Student: The target is a CYTH domain-containing protein from Flavobacteriaceae.

Target sequence: MNVQTKYLEKIKAEKIFIDIYTDCFEESLYGFLVDFNDEFILLEKFTDLGQVDGISILKRENISRIRWAGNEIETASNFAHQEKKLKNIGDLKIDTISCILKTVQRTFGYVNISIQHVDNKACFIGEIEDMDEETVVMNEYGTYLSLDRKMLLLAMEDITKIEAGGHYEENLNKLFHKGS

Starting minibinder: SSEAAAAQAIADRNREHGLSEEQIEDLQDLARAVMAYARENNLEIYFGLPYLEEQNGKEIPAALVLVADEDGEEFVLQVRIVNGEIVVSRKQN

Structure prediction before any mutation:
């Protein structure tokens, strides 16, 4: 077992609150490590004030730094340990992007997809219409200043991150989800 | 005041998105109207999403607002400017 895997197992088992970085995308996230494998991590995501903000599934290869302890992180950790936990995130399958999309869609009713190598500022929130091993087609929710929902076709290979359950995402789902 | 600072930050964000000063003022009027409506009807406001709709060749601000009643039932309000008047209604569908 290599050093990284050893410490990911420790972080997961001891429920250590972490600050995780994908520096190539200029991004960092706070949270608890729920699960991981050779390719992916599942993070229960929190704001820097320790409030639960959904889940994030990242490619392990894009992680550059993981921090824990320290006064700043421990302050957020104290609030995060007091928060009500998301239910049923243990049902998520993180074996492949396809499995992630299917189980996130089933669990939350929508997906939030990022393609950070193509555009690290873009994300696409909506409902999967169809997919195969190479392609996903989704119906996007409306965004700030536009209610217009579009059909979007993305290459599976471009997907770097899948999220759901955050405050913004849940509110968009409530505004745009029709039935079911 | 902290309310004035928050209002300025929202206005600055809308300005960065290319909204005119008139559109920004309209959004502020819509926000005040929905807060008054929510108070009168004992609704809690959870989330607001502004949008632009075309009326007579102009892009007029409107919003969808997620609320909950005293029983915790959630529903969506639509806030629009119709013939110069602010109309708050429950969104159907």
């Amino acid at each position: 077992m290599n050093v990284q895997t050893k410490y990911l197992e420790k972080i997961k088992a001891e429920k250590i609150f972490i600050d995780i970085y994908t520096d190539c995308f200029e991004e960092s996230l706070y949270g608890f490590l729920v699960d991981f494998n050779d390719e992916f991590i599942l993070l229960e995501k929190f704001t820097d004030l320790g409030q639960v903000d959904g889940i994030s599934i990242l490619k392990r290869e894009n992680i550059s730094r993981i921090r824990w302890a320290g006064n700043e992180i421990e302050t957020a950790s104290n609030f995060a340990h007091q928060e009500k936990k998301l239910k049923n995130i243990g049902d998520l399958k993180i074996d492949t992007i396809s499995c992630i999309l299917k189980t996130v869609q089933r669990t939350f009713g929508y997906v939030n997809i990022s393609i950070q190598h193509v555009d690290n500022k873009a994300c696409f929130i909506g409902e999967i219409e169809d997919m195969d091993e190479e392609t996903v087609v989704m119906n996007e929710y409306g965004t700030y200043l536009s209610l217009d929902r579009k059909m979007l076709l993305l290459a599976m290979e471009d997907i770097t991150k899948i999220e759901a359950g955050g405050h913004y995402e849940e509110n968009l789902n409530k505004l745009f989800h029709k039935g079911s | 005041s902290s309310e004035a600072a928050a209002a300025q930050a929202i206005a600055d964000r809308n300005r960065e998105h290319g909204l005119s000063e008139e559109q920004i003022e309209d959004l502020q009027d819509l926000a005040r109207a929905v807060m008054a409506y929510a108070r009168e009807n004992n609704l809690e406001i959870y989330f607001g999403l502004p949008y632009l709709e075309e009326q007579n060749g102009k892009e007029i601000p409107a919003a969808l607002v997620l609320v909950a009643d005293e029983d915790g039932e959630e529903f969506v309000l639509q806030v629009r400017i119709v013939n110069g008047e602010i109309v708050v209604s429950r969104k159907q569908n």

All structures and outcomes here come from computation, not from experimental measurement.

The first mutation is L49M, on the binder's first strand, where leucine touches the target's T143, L172, L175 and F176. What happens?

Tutor: The variant scores about level with the start, which remains the working design. Methionine reaches G142 but gives up L172, as does the binder's F47. A flexible hydrophobic side chain seems to fit here without adding much.

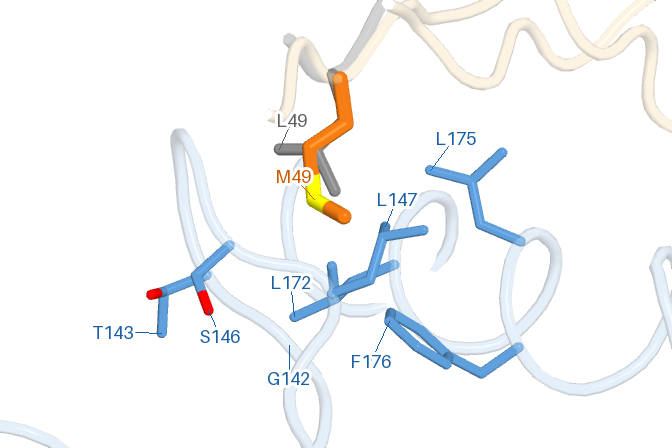
L49M near the target's G142, T143, L172, L175 and F176, with the old side chain gray, the new one orange and target residues blue. Throughout, dashed lines are the polar contacts of just the one model drawn; the text counts only contacts that most of the models share.

Student: What about F47L with L52F, on the same strand? F47 lies against the target's Y168, N171, L172 and L175, while L52 grazes L145.

Tutor: The pair is predicted to bind more weakly. L47 keeps the same partners, F52 has no lasting contact, and the binder's V76 loses L175. Leucine may cover the target's helix less fully than a ring does, but either mutation could be responsible.

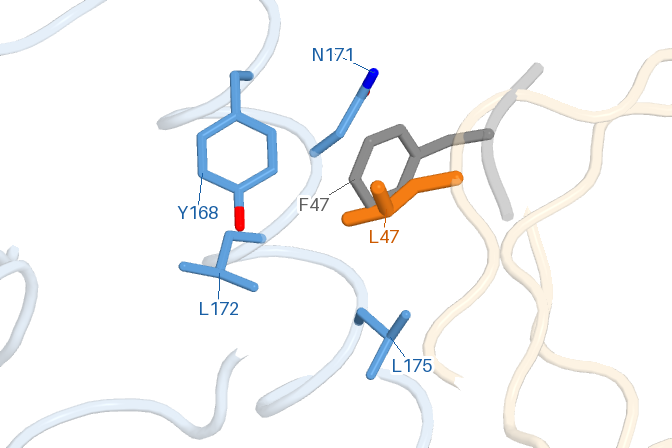
F47L beside the target's Y168, N171, L172 and L175.

Student: R13, in the binder's first helix, rests against the target's Y144. How does R13M do?

Tutor: It comes out behind in the prediction. Methionine still touches Y144, so the contacts don't explain the drop. Arginine's flat, charged tip may suit the aromatic ring better.

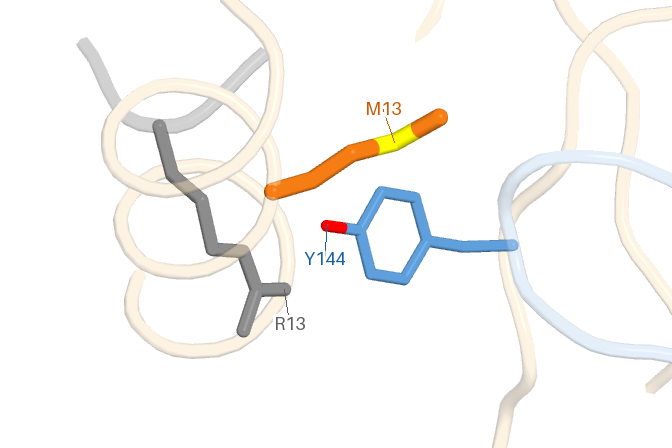
R13M next to the target's Y144.

Student: And R13W, offering Y144 a ring in place of that arginine?

Tutor: This scores below the working design too. Tryptophan meets Y144, but the binder's H17 loses Y144 and L145, and F47 loses L172. The bulky ring may displace its neighbours.

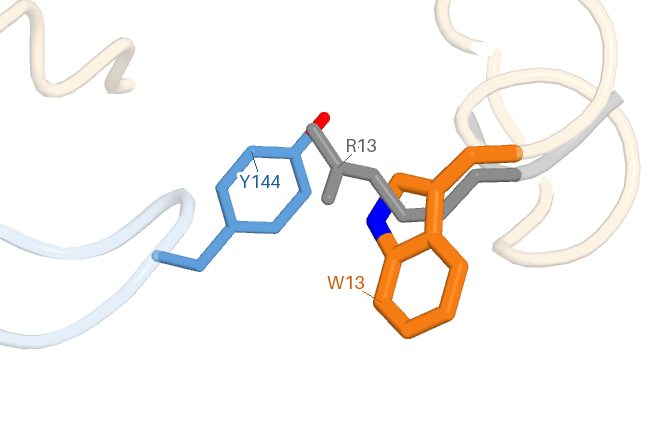
R13W with the target's Y144.

Student: Next come P50Y and E74Y. The binder's P50 touches Y144 and L145 and shares a backbone hydrogen bond with L145. E74, on the third strand, forms a salt bridge with the target's K174.

Tutor: The variant falls far behind in the prediction, and it cannot be placed reliably on the target. Removing proline could loosen the backbone that meets the target's loop, and tyrosine cannot make a salt bridge, but their effects can't be separated.

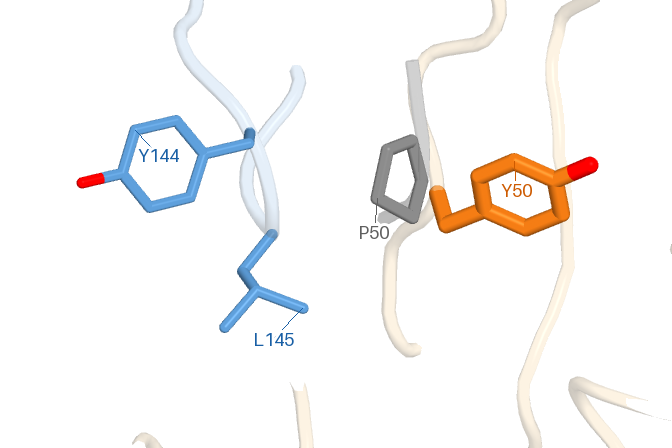
P50Y by the target's Y144 and L145.

Student: What does L66W do? That leucine, on the second strand, touches the target's K174.

Tutor: Predicted binding is much weaker, and the model finds no trustworthy arrangement for the complex. Tryptophan is probably too large for the space beside the target's helix.

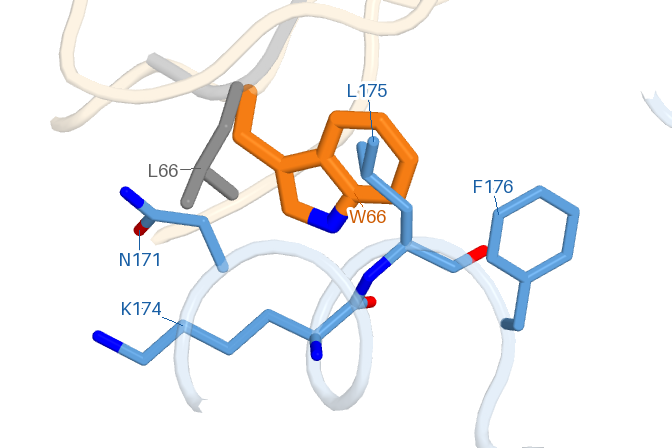
L66W laid onto the earlier design's pose, with the target's N171, K174, L175 and F176.

Student: How about N14V with A68E? N14, in the first helix, hydrogen-bonds to the target's Y144, and A68, on the second strand, has no regular partner on the target.

Tutor: Together they score far below the working design. V14 loses the hydrogen bond and only brushes L145, while E68 stays out of contact. Branched valine may sit badly in this helix, or the new charge may disturb the binder's sheet.

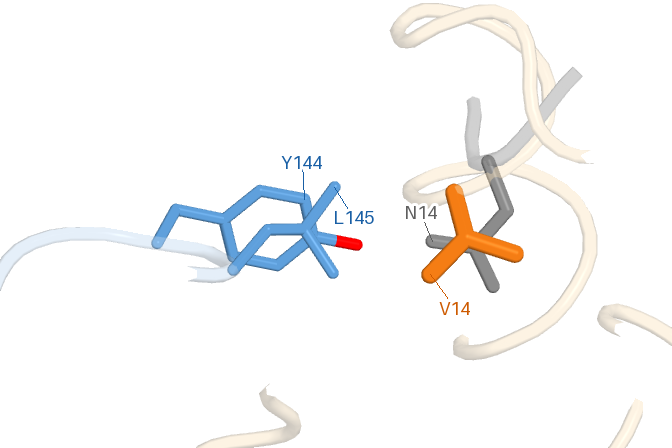
N14V near the target's Y144 and L145.

Student: Then L19V with L64F? L19, in a binder loop, touches the target's L145, and L64, on the second strand, touches L147 and L175.

Tutor: This variant is predicted to bind far more weakly. V19 keeps L145, while F64 keeps L147 but loses L175. The ring may fail to bridge the target's loop and helix as leucine does, though the smaller valine could also contribute.

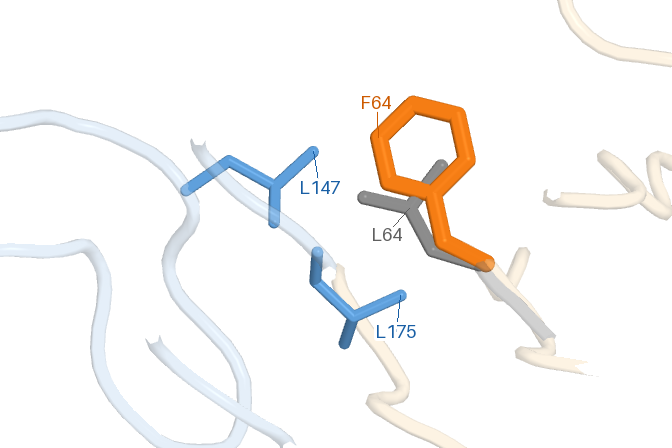
L64F with the target's L147 and L175.

Student: R39E reverses a charge in the binder's second helix, where arginine makes no consistent contact with the target. Does it matter?

Tutor: The prediction hardly moves, so the working design stays. Glutamate is also clear of the target, which probably explains why either charge is tolerated.

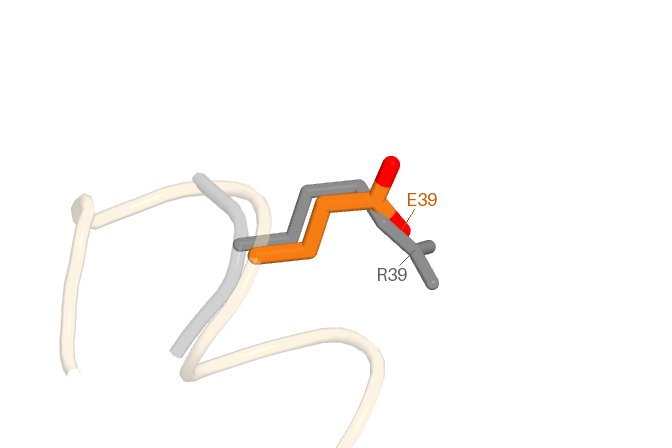
R39E, with no target residue close enough to draw.

Student: And Y46I, on the first strand, where tyrosine just skims the target's N171?

Tutor: It scores about the same and is not kept. Isoleucine skims N171 as well, suggesting that the tyrosine ring adds little at this edge.

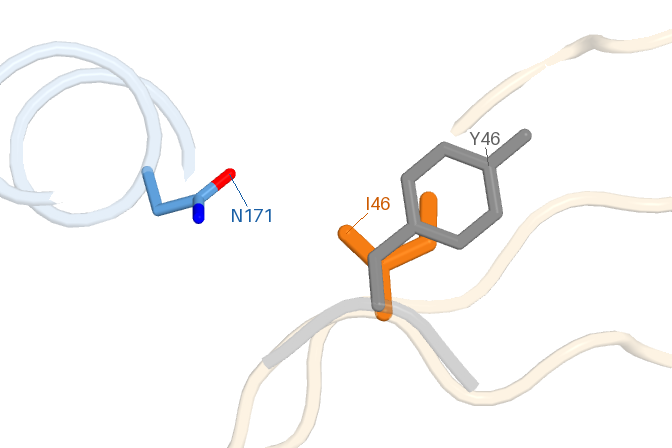
Y46I beside the target's N171.

Student: What of D12E with L66I? D12, in the first helix, doesn't engage the target, and L66 touches K174.

Tutor: The pair is predicted to bind more tightly and becomes the working design. I66 touches N171 and L175 as well as K174, although the binder's E74 loses its close packing with K174. E12 remains out of contact. Isoleucine suits strands and may fit this tight space well, but without a single mutation to compare, its share of the gain is uncertain.

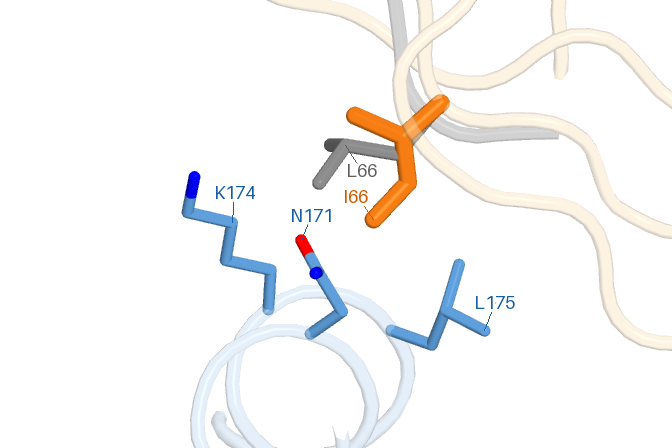
L66I against the target's N171, K174 and L175.

Student: On that background, what about E25Q with Y46H? E25, in the second helix, has no stable target contact, and Y46 now grazes the target's H167.

Tutor: This comes out ahead in the prediction, and both mutations are carried forward. Q25 stays off the target and H46 only grazes H167, while E74 regains its packing with K174. The mutated residues' own contacts don't account for the gain, so it may be indirect.

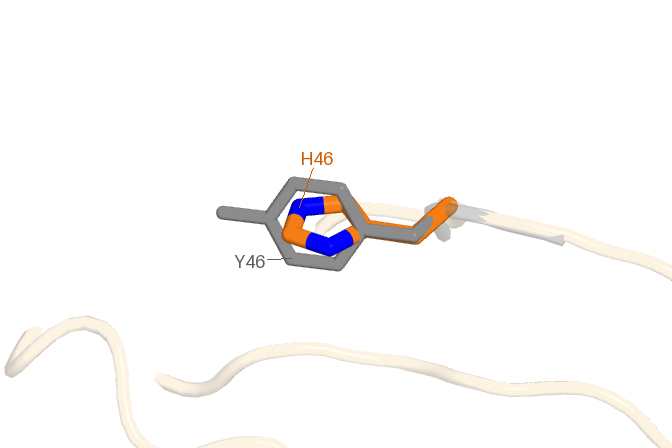
Y46H, with no target residue near enough to be shown.

Student: Next, H46N with L49V. H46 has that faint contact with H167, and L49 currently touches the target's L172, L175 and F176.

Tutor: The variant scores far below the working design. N46 still brushes H167, but V49 retains only L175, and F47 loses L172. Valine is probably too short for a hydrophobic patch that leucine and methionine can reach, although H46N may share the cost.

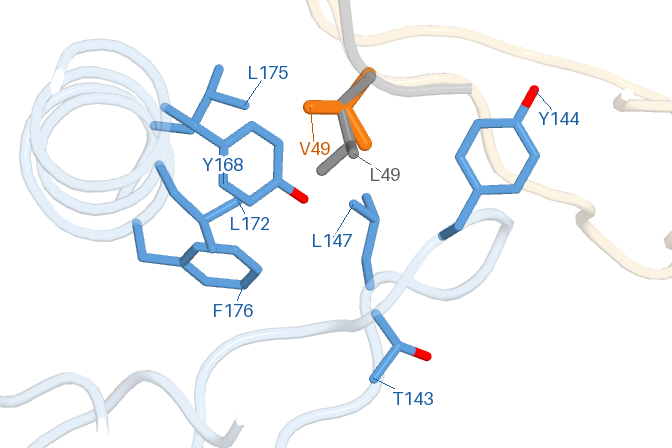
L49V amid the target's T143, Y144, L147, Y168, L172, L175 and F176.

Student: What about N14G, which removes the side chain that hydrogen-bonds to the target's Y144?

Tutor: It is predicted to bind more tightly, and it joins the working design. Glycine has only a faint contact with Y144. The binder's L49 regains T143, while P50 loses its packing with L145 but keeps the backbone bond. The hydrogen bond to Y144 seems dispensable, and extra room may let the target's loop settle. That would also fit the result with valine, though A68E clouds that comparison.

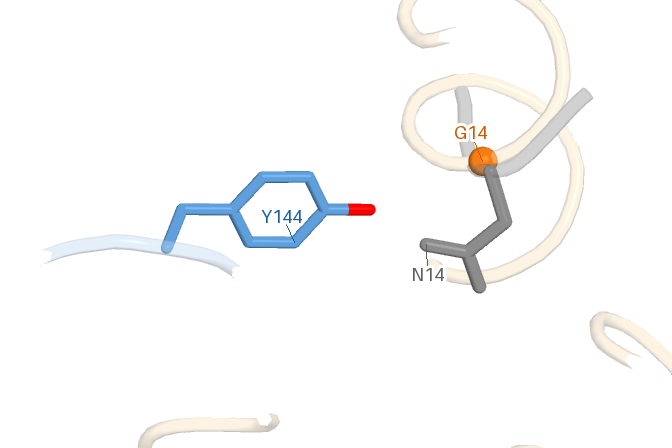
N14G beside the target's Y144.

Student: How do L52F and E74Q fare? The binder's L52 now makes a backbone hydrogen bond with L145, and E74 has its salt bridge to K174.

Tutor: They come out far behind in the prediction, with no dependable placement on the target. Glutamine has glutamate's size without its charge, so the salt bridge may be important. However, L52F also appeared in an earlier variant that fell behind, and neither mutation is seen alone.

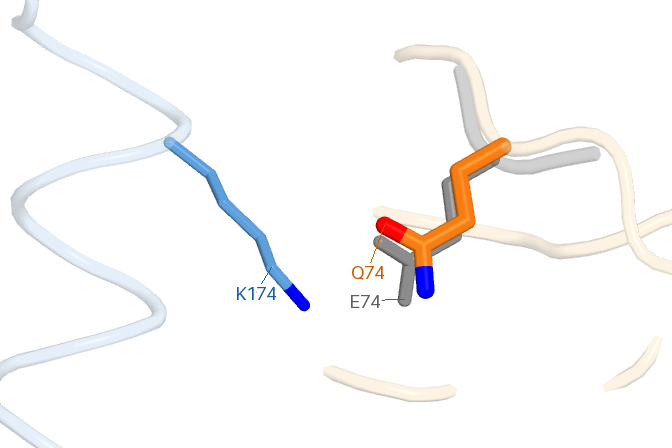
E74Q overlaid on the earlier design's pose, with the target's K174.

Student: Y51F removes a hydroxyl on the first strand, where tyrosine lies along the target's L145, S146 and L147. What follows?

Tutor: Predicted binding weakens sharply. Phenylalanine keeps both leucines but loses S146. The binder's L52 also loses its backbone bond to L145, and E74 its packing with K174. The hydroxyl may help align the strand with the target's loop, although no hydrogen bond from it is identified.

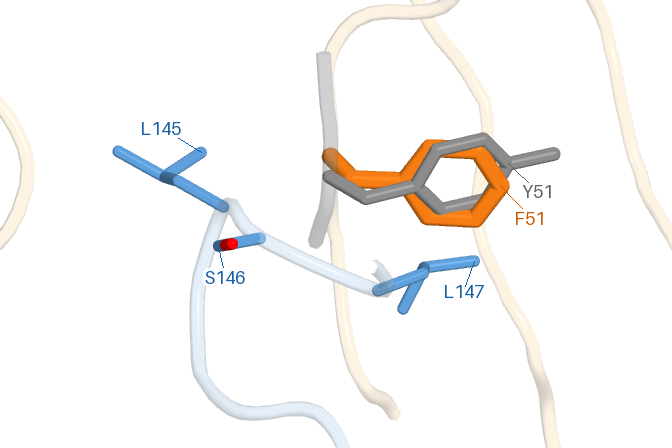
Y51F along the target's L145, S146 and L147.

Student: And N93Q, at the binder's C-terminus, where asparagine has no settled contact with the target?

Tutor: It scores level with the working design and is left out. Glutamine finds no steady partner either, as might be expected at a loose chain end.

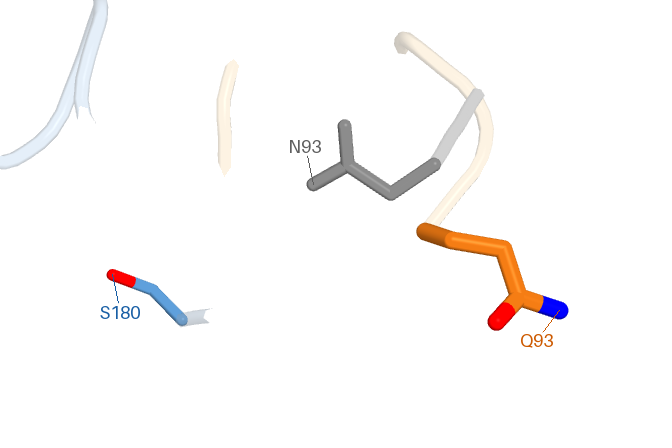
N93Q with the target's S180.

Student: What about R13F with L49M? R13 rests against Y144, and L49 touches T143, L172, L175 and F176.

Tutor: The combination is predicted to bind more weakly. F13 adds L145, and M49 adds G142, Y144 and L147, but the binder's H17 loses Y144 and F47 loses L172. New contacts can evidently come at a neighbour's expense. L49M alone was neutral in the starting design and the other replacements of R13 fell behind, so R13F is the likelier cause.

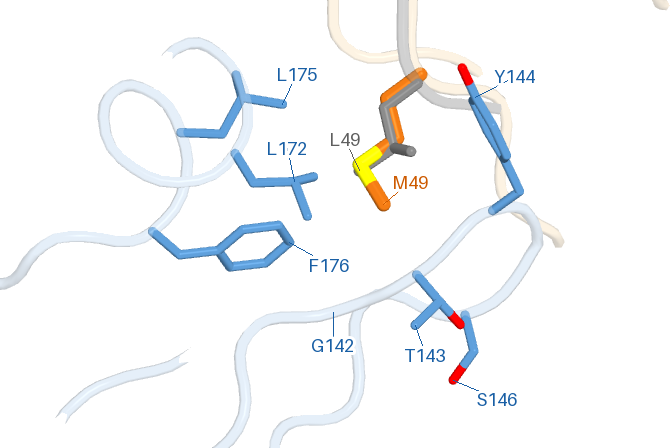
L49M among the target's G142, T143, Y144, S146, L172, L175 and F176.

Student: Which design is best overall?

Tutor: The one carrying D12E, N14G, E25Q, Y46H and L66I. It scores far above the start, and its interface is predicted with confidence.

Final sequence: SSEAAAAQAIAERGREHGLSEEQIQDLQDLARAVMAYARENNLEIHFGLPYLEEQNGKEIPAALVIVADEDGEEFVLQVRIVNGEIVVSRKQN

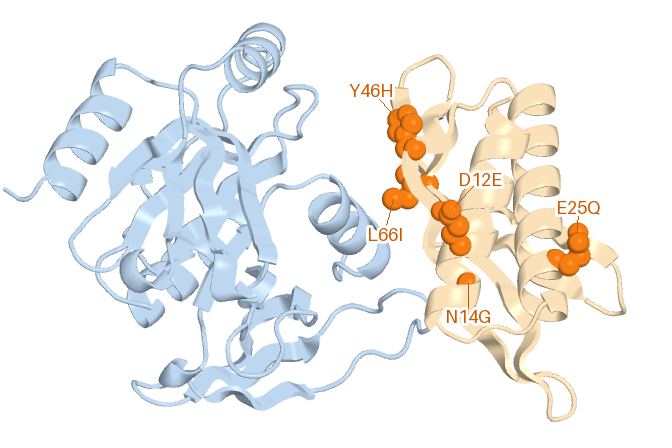
The final complex, with the target pale blue, the binder pale orange and the side chains that differ from the start as orange spheres.

Student: So what does this target want from a binder?

Tutor: The predictions favor a binder that holds both the target's T143 to L147 loop and its helical surface from Y168 to F176.

At the loop, the binder's P50 and L52 make backbone hydrogen bonds with L145, while H17 and L19 cover that leucine's side chain. Position 51 prefers tyrosine to phenylalanine. Beside the target's Y144, arginine at 13 does better than the hydrophobic replacements tried, and glycine at 14 does better than asparagine.

At the helix, the predictions favor well-fitted hydrophobic side chains around the target's L172 and L175: F47, leucine or similarly long methionine at 49, L64, I66 and V76. They also favor keeping glutamate at 74 opposite K174. Positions 39 and 93 tolerate the changes tried.

The clearest things to avoid are tryptophan at 66, losing the hydroxyl at 51 and replacing R13 with a hydrophobic residue. Valine at 14 or 49, phenylalanine at 52 or 64, and replacing F47, P50 or E74 also look unfavorable, though that evidence comes only from paired mutations.